# Substitutions in a nanobody against an NADH:ubiquinone oxidoreductase subunit

The target was the NADH:ubiquinone oxidoreductase 30kDa subunit domain-containing protein from Eubacteriales.

Target sequence: MEPINEIIPIEMDQFLSTVIQFKMDKMRLVQICASRLPAQYELSYCFARELDMWTLRLVVDEDTPVPSITQMYPCAFLQENETAELFGVKIQNIEHDYNSRLYRIDRETPFKEKG

Starting nanobody, numbered sequentially along the chain: QVQLVESGGGLVQAGGSLRLACIASGRIGDSWLMAWFRQAPGKEREFVAAIILADGETYYGESVKGRFTISRDNAKNTVYLQMNRLKPEDTAVYFCAANPLPPRRRRPTIPDYFWGQGTQVTVSS

Backbone model:
């Protein structure tokens, strides 16, 4: 039986609930990627189970905030911050945490350059 | 077949609180995901909160985190949404939604919710 590698387009109002369902299905988060489109970003959240891979694909306007998935996949924190930094995508970090000691989103950010 | 009935909506002043309830009739399994969504006039439907009935794990939309709490009473087939420090922006029709966990398939499950009829919440300034 050959491995599956498929892309699943989703809308923003389906995004968090689909990621919750993927967690319930015991999927692993493999990678988060972004691509620039005209006035938009294409976000790809790659999940795996056994040898199969499925990518949730979300297209957003460049100023639209995207919810963080760290509630379901804490490991996503670094990849989300890297994606935001490299592409300028606005990812809303949900309160980090360990029990309220996680950092706030408003600490040092890419524009802290002191010219 | 599952039917969901919301209750507890109403008019409240900013800063106030409301508690919504969603009573499910029919067969609800432990692995079900129960959720609240809301839709304000002229806006797209927004995820508010979710709870996994089996273990009680909860998830929140960013706009309500810290103010809203979802909870369950599995003995009563009921899910609650406690809404504190309400703002006029919270004015919307609130929908209860339920997603049965389908039999495991090679393809992962995309939620296909059963929906309630909605209950209006109006927050006056």
């Amino acid at each position: 039986m050959e491995p599956i590698n498929e892309i699943i387009p989703i809308e923003m109002d389906q995004f968090l609930s689909t990621v919750i369902q993927f967690k319930m299905d015991k999927m692993r988060l493999v990678q988060i990627c972004a691509s620039r489109l005209p006035a938009q970003y294409e976000l790809s959240y790659c999940f795996a189970r056994e040898l199969d891979m499925w990518t949730l694909r979300l297209v957003v306007d460049e100023d639209t905030p995207v919810p963080s998935i760290t509630q379901m996949y804490p490991c996503a924190f670094l990849q989300e911050n890297e994606t935001a930094e490299l592409f300028g995508v606005k990812i809303q970090n949900i309160e980090h945490d360990y029990n309220s000691r996680l950092y706030r989103i408003d600490r040092e950010t890419p524009f802290k350059e002191k010219g | 077949q599952v039917q969901l009935v919301e209750s507890g909506g109403g008019l409240v002043q900013a800063g106030g609180s409301l508690r919504l309830a969603c009573i499910a009739s029919g067969r609800i399994g432990d692995s079900w995901l129960m959720a609240w969504f809301r839709q304000a006039p002229g806006k797209e439907r927004e995820f508010v909160a979710a709870i996994i009935l089996a273990d009680g794990e909860t998830y929140y939309g960013e706009s309500v985190k810290g103010r809203f709490t979802i909870s369950r009473d599995n003995a009563k087939n009921t899910v609650y949404l406690q809404m504190n420090r309400l703002k006029p922006e919270d004015t919307a029709v609130y929908f209860c939604a339920a997603n049965p966990l389908p039999p495991r398939r090679r393809r992962p499950t995309i939620p296909d919710y059963f929906w309630g009829q909605g209950t209006q919440v109006t927050v006056s300034s």

Nothing here was measured: every structure and every effect on binding is a computed prediction.

## CDR3 and the CDR2 strand

The first variant combined R104T, P108D and T109S, and was predicted to bind about as well as the starting design, which remained the baseline. The binder's Arg104 had sat near the like-charged target Arg49, while Pro108 had rested against target Phe22 and Trp54. Threonine removed the charge conflict, but aspartate gave up the hydrophobic contact, and Ser109 made no lasting contact. The binder also repositioned, so gains and losses may have offset each other.

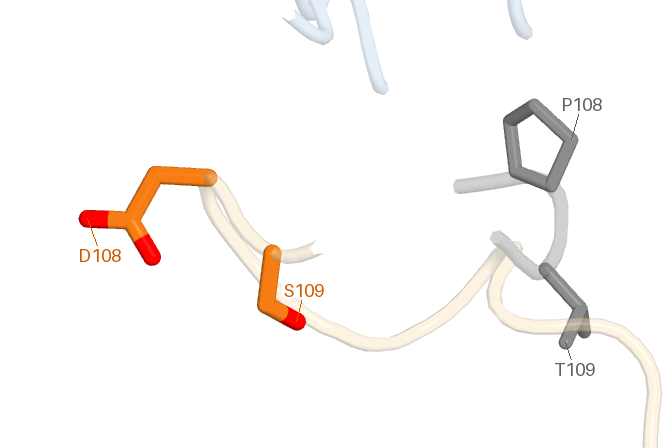
P108D and T109S, with the old binder laid onto the new pose and no target residue near enough to draw; close-ups show old side chains in gray, new ones in orange and target residues in blue. Dashes in these pictures mark polar contacts in a single prediction; some don't hold up in repeat predictions, and the text doesn't count them.

With Y59F, I110V and D112K, the complex was predicted to be tighter, and this variant became the baseline. In CDR2, Phe59 kept tyrosine's contacts with target Ile20, Gln71 and Met72, and lay against target Lys23 instead of hydrogen bonding to it. In CDR3, the smaller Val110 only brushed target Ile8, and neither residue at 112 engaged the target steadily. The binder's Lys65 gained a salt bridge to target Glu95. No single substitution could be given the credit.

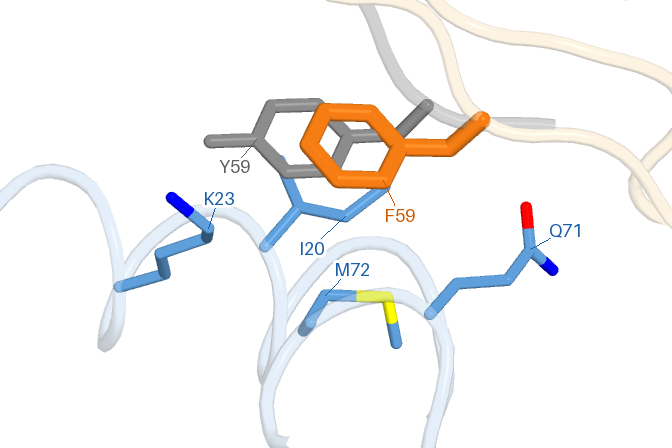
Y59F beside target Ile20, Lys23, Gln71 and Met72.

For T58V, the predicted verdict was an equivalent binder, so threonine stayed. Both side chains at this CDR2 position merely grazed target Gln71, which suggested that swapping a hydroxyl for a methyl mattered little there.

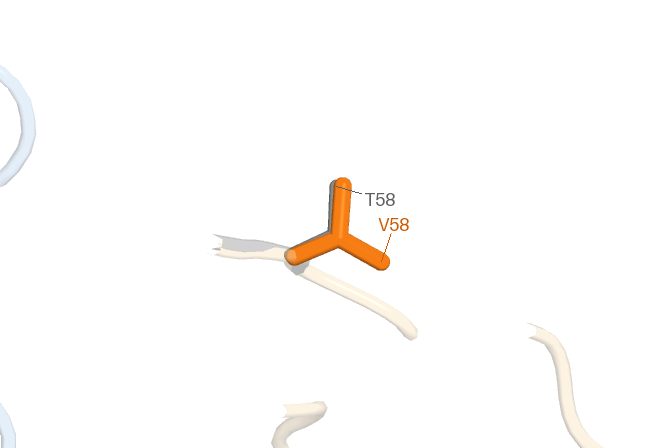
T58V, with no target residue near enough to draw.

Relative to the baseline, Y113P was predicted to bind better, and it was carried forward. Tyr113 in CDR3 had leaned on target Ser17, whereas proline only skimmed target Gln14, so its own contacts did not explain the gain. Elsewhere, the binder's Leu33 moved from target Met24 to Ser17, and the backbone of its Pro100 gained a hydrogen bond to target Gln21. Proline restricts backbone rotation and may have favored a better-fitting loop shape.

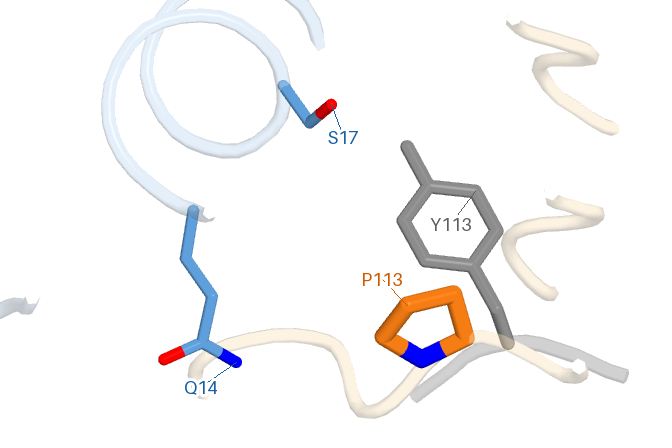
Y113P near target Gln14 and Ser17.

The complex bearing F59Q was expected to be tighter again, making this the new baseline. Phenylalanine had spanned target Ile20, Lys23, Gln71 and Met72; glutamine lay along Ile20, Lys23 and Met24, all on one target helix. The binder settled differently, bringing its framework Phe37 against target Leu16 and Ser17 and returning its Leu33 to target Met24. A slimmer, more flexible side chain plausibly allowed a seating that the ring did not.

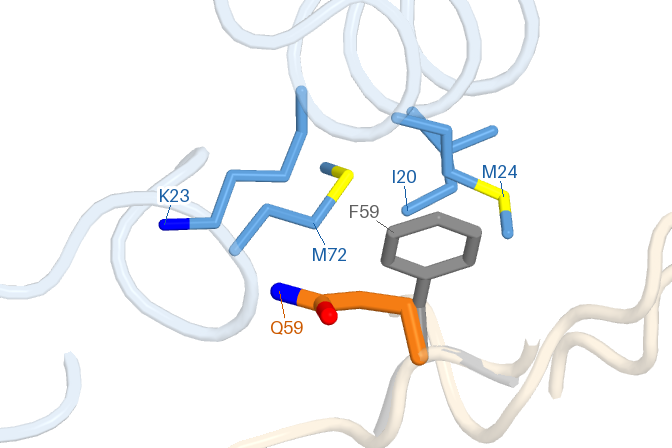
F59Q with target Ile20, Lys23, Met24 and Met72, the old binder laid onto the new pose.

## Along CDR3, with Leu33 of CDR1

P111N came out as an equivalent binder in the predictions and was not kept. The binder's Pro111 had only light contact with target Gln14 and Gln21, and asparagine just reached Gln14. Its neighbor Val110 lost a backbone hydrogen bond to target Gln14, apparently at little cost.

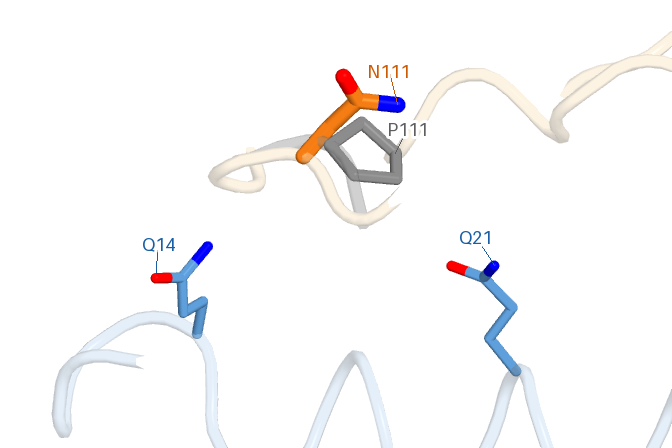
P111N near target Gln14 and Gln21.

Together, R104E, R107H and T109A left predicted binding about the same, and the baseline stood. Glu104 lost arginine's salt bridge to target Asp25 and its proximity to target Arg49, but the binder's Arg105 took over both. His107 stayed against target Ile4 and replaced a salt bridge to target Glu6 with a hydrogen bond. Ala109 kept the hydrogen bond to target Gln21, which came from the backbone and needed no hydroxyl.

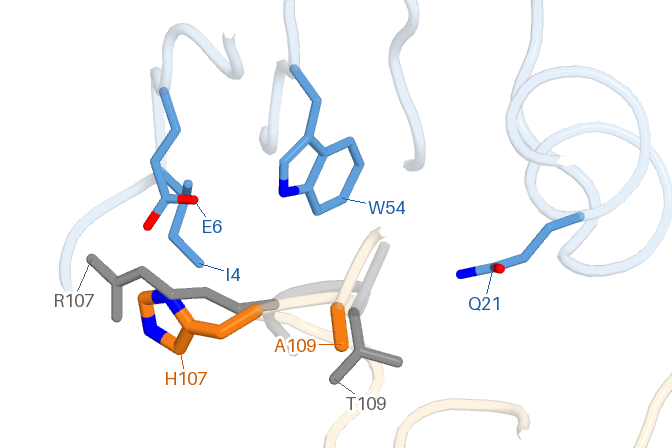
R107H and T109A with target Ile4, Glu6, Gln21 and Trp54.

With L33Y, L101V and R107Y, the complex was predicted to be looser, and the variant was dropped. Tyr33 kept leucine's contact with target Met24, added Ile20 and hydrogen bonded to the target backbone at Ser17. Val101 touched target Gln21 as leucine had. Tyr107 left target Ile4 and Glu6 for Ile8, Phe22, Met27, Trp54 and Asp25, while the binder's Arg106 lost its hydrogen bond to the backbone of target Glu2. The new aromatic contacts may have come at the expense of the loop's hold on the target's N-terminus, though no substitution was isolated.

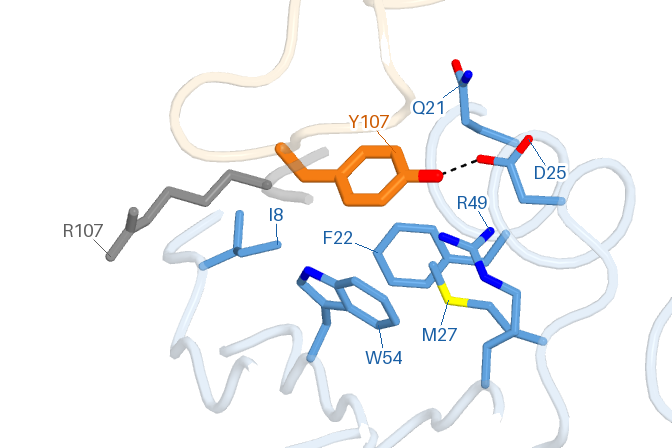
R107Y among target Ile8, Gln21, Phe22, Asp25, Met27, Arg49 and Trp54, the old binder laid onto the new pose.

The predicted verdict on R104K was an equivalent binder, and arginine stayed. Lysine kept the charge but formed no lasting contact, losing the salt bridge to target Asp25. That bridge may have been worth little because it also held a positive charge near target Arg49.

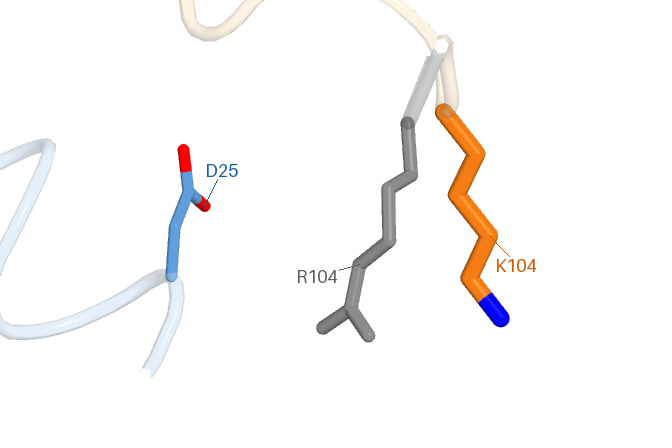
R104K near target Asp25.

A variant carrying N99T, R104G and R105L was expected to bind about as well as the baseline, and did not replace it. Thr99 brushed target Ser17 and Gln21 as asparagine had, Leu105 grazed target Arg49 as arginine had, and Gly104 gave up the bridge to target Asp25. The binder's arginines at 104 and 105 therefore looked dispensable.

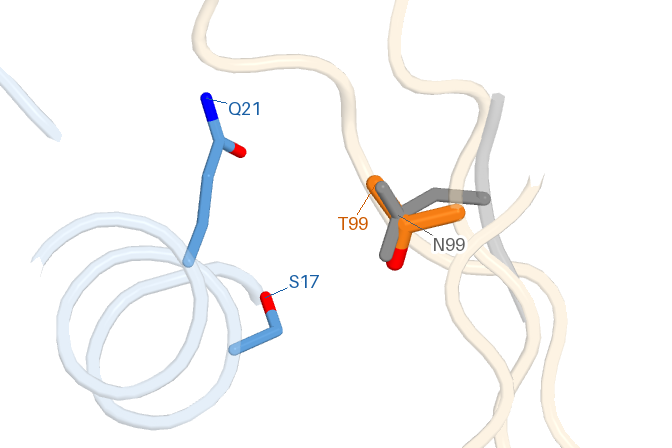
N99T near target Ser17 and Gln21.

The complex with R106F, R107I and P113L was computed to be far looser, and the baseline was retained. The binder's Arg106 had lain against target Met1 and Ile4, formed a salt bridge with Asp52, and hydrogen bonded with Glu2 and Arg49. Phenylalanine, with no charge or side-chain donors, held none of this. Ile107 traded target Ile4 and Glu6 for Phe22, and Leu113 kept target Ser17 but lost Gln14. Losing the Arg106 network was a likely cause, although all three substitutions could have contributed.

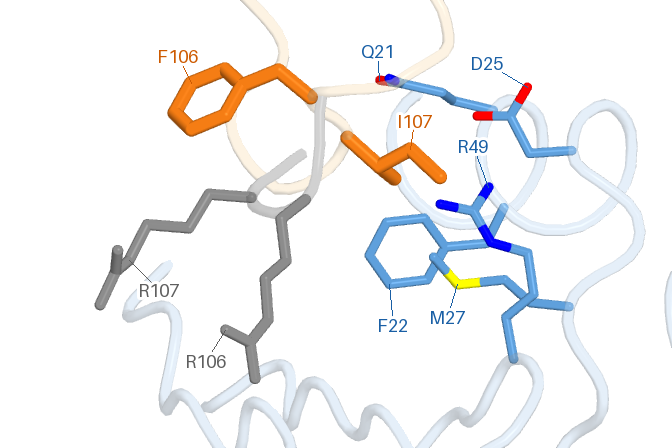
R106F and R107I with target Gln21, Phe22, Asp25, Met27 and Arg49, the old binder laid onto the new pose.

## Facing the target's helix and N-terminus

For Q59Y, P103R and R104G together, the predicted verdict was a severely impaired binder, which was set aside. Tyr59 left target Met24 for Gln71 and Met72 and hydrogen bonded to Lys23. Arg103 reached target Met24 and formed a salt bridge with Asp25, where proline had made no stable contact, and Gly104 replaced arginine's bridge to Asp25 with a backbone hydrogen bond. However, the binder shifted, and its Phe37 came off target Leu16 and Ser17. The new polar bonds apparently could not make up for the altered fit.

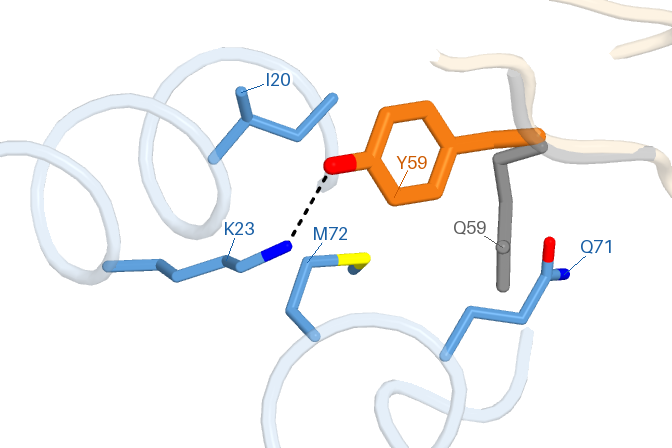
Q59Y with target Ile20, Lys23, Gln71 and Met72, the old binder laid onto the new pose.

Relative to the baseline, the combination of R106H, P111M and P113Y was predicted to bind far worse and was discarded. Histidine, shorter than arginine and mostly neutral, kept nothing of the network around target Asp52 and the N-terminus. Met111 was as peripheral as proline, just reaching target Ser17, and Tyr113 touched Ser17 but not Gln14. This again pointed to the binder's Arg106, but the variant also undid the favorable proline at 113.

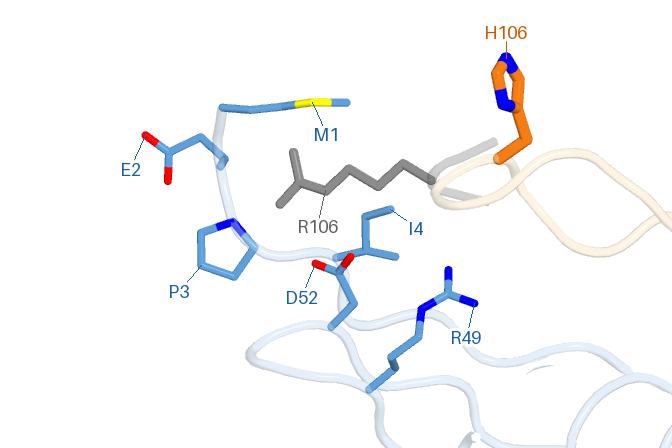
R106H with target Met1, Glu2, Pro3, Ile4, Arg49 and Asp52.

The complex bearing N99I was expected to be no different in strength, so asparagine stayed. Isoleucine turned a glancing contact with target Ser17 into a firmer one, but the binder's Phe37 lost its contact with that same residue, perhaps making an even trade.

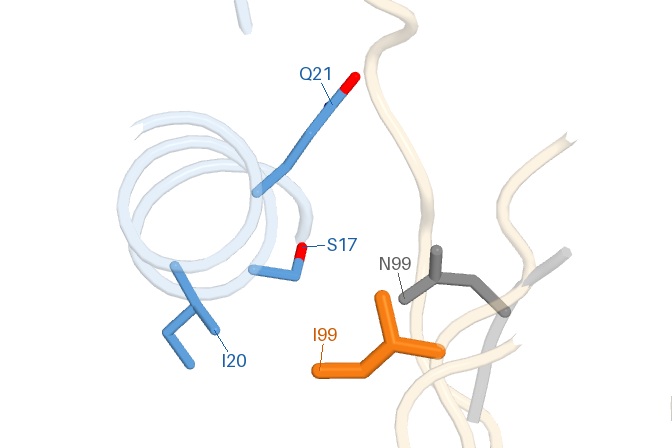
N99I near target Ser17, Ile20 and Gln21.

P111L was also predicted to be an equivalent binder and was not adopted. Where proline had skimmed target Gln14 and Gln21, leucine skimmed only Gln14. Like asparagine earlier, it seemed too far toward the edge of the interface for its chemistry to matter.

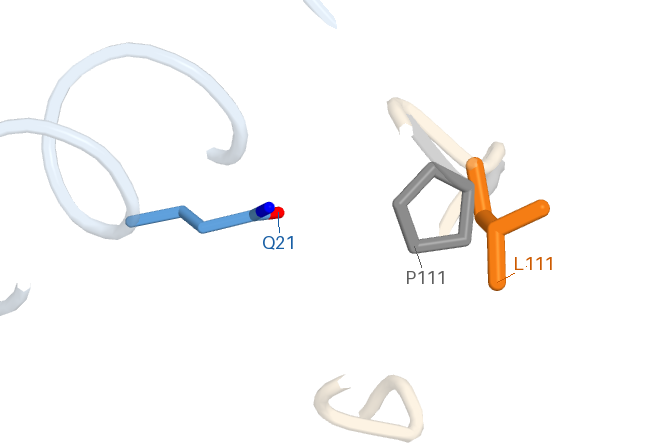
P111L near target Gln21.

L101H was computed to bind about the same as the baseline, which stayed in place. Histidine preserved leucine's contact with target Gln21 and added a hydrogen bond to target Asp25. The binder's Thr109 lost its backbone hydrogen bond to Gln21, which may have canceled the benefit.

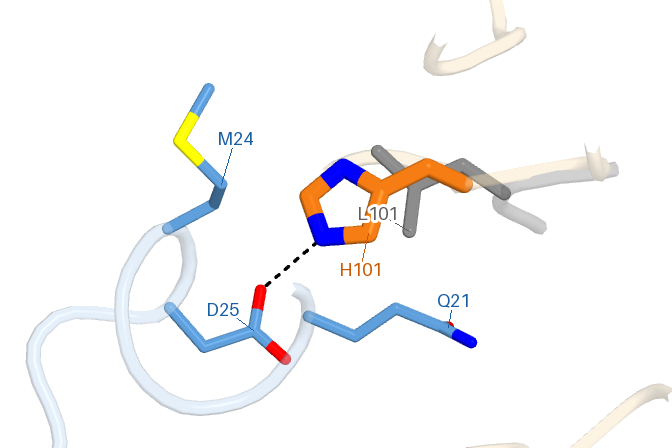
L101H with target Gln21, Met24 and Asp25.

With Q59Y alone, the complex was predicted to be looser, and glutamine was kept. Tyrosine again hydrogen bonded to target Lys23 and reached Gln71 and Met72 instead of Met24. The binder moved, its Leu33 leaving target Met24 and its Phe37 leaving Leu16 and Ser17. This supported the idea that a ring at 59 imposed a poorer seating. The predicted loss was smaller than when P103R and R104G came with it, suggesting that pair had added a penalty.

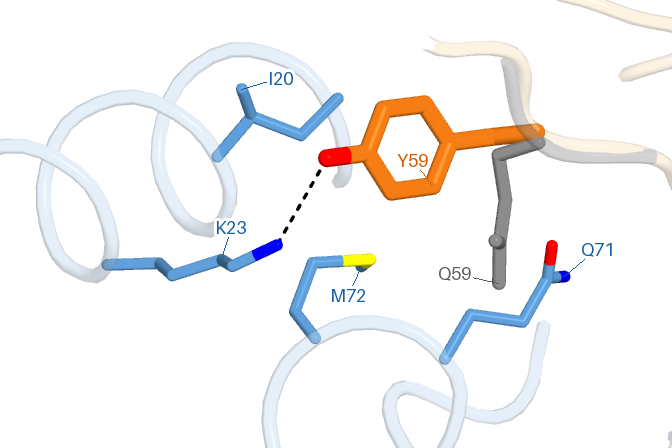
Q59Y alone with target Ile20, Lys23, Gln71 and Met72, the old binder laid onto the new pose.

For N99Q, the predicted verdict was an equivalent binder, leaving the baseline unchanged. The longer glutamine hydrogen bonded to target Ser17 and Gln21, which asparagine had only brushed. Such bonds must displace bonds to water, which may be why they brought no clear advantage.

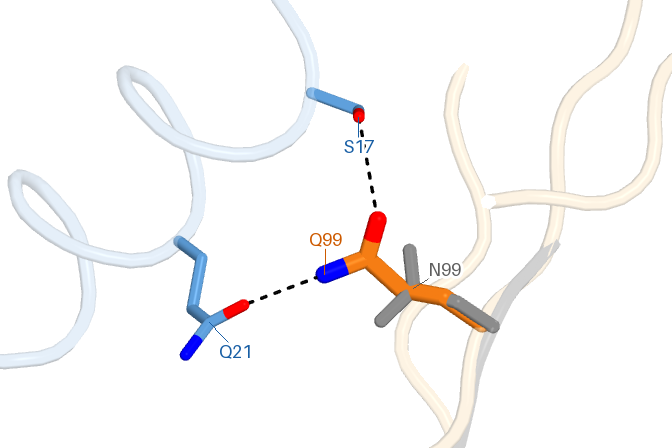
N99Q with target Ser17 and Gln21.

## The whole interface

The best design overall carried Y59Q, I110V, D112K and Y113P. It was predicted to bind far better than the start, with a confidently modeled interface.

Final sequence: QVQLVESGGGLVQAGGSLRLACIASGRIGDSWLMAWFRQAPGKEREFVAAIILADGETQYGESVKGRFTISRDNAKNTVYLQMNRLKPEDTAVYFCAANPLPPRRRRPTVPKPFWGQGTQVTVSS

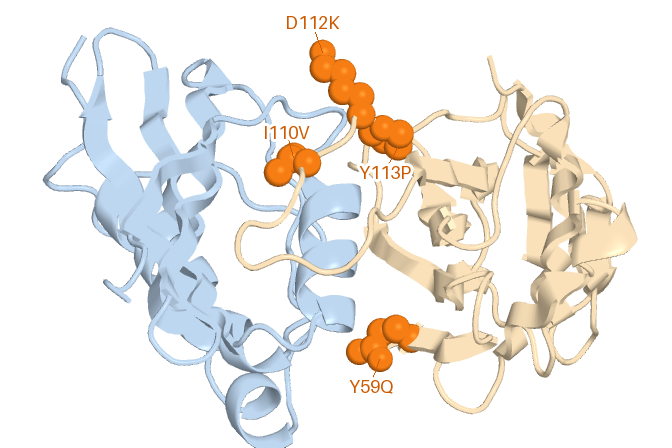
The final complex, with the target in pale blue, the binder in pale orange and side chains that differ from the start as orange spheres.

The predictions favored a binder that covered the target helix from Leu16 to Met24 with hydrophobic side chains, here Leu33, Phe37, Phe47 and Ile52, alongside a slender glutamine at 59. They also favored proline at binder position 113, beside target Gln14 and Ser17. Those choices at 59 and 113 were the only gains isolated by single substitutions. The binder's Val110 ended up against target Ile8 and Thr18, and its Lys112 paired with target Glu11, but neither was tested alone.

At the target's N-terminus and Asp52, the predictions favored a long, positive hydrogen-bond donor, the binder's Arg106, although every variant that replaced it also lost Pro113. Binder position 107 appeared to suit a side chain able to bond with target Glu6, whether arginine or histidine. The binder's Pro108 covered target Phe22, Met27 and Trp54, though an early variant lost that proline without a net predicted cost. Binder positions 58, 99, 101, 104, 105, 109 and 111 showed tolerance for change.

The predictions argued against an aromatic ring at binder position 59 and, less certainly, against replacing Arg106 or putting tyrosine or isoleucine at 107. Extra polar bonds to target Ser17, Gln21 or Asp25 brought no predicted gain in the variants that formed them, apart from a backbone bond to Gln21 that accompanied Pro113.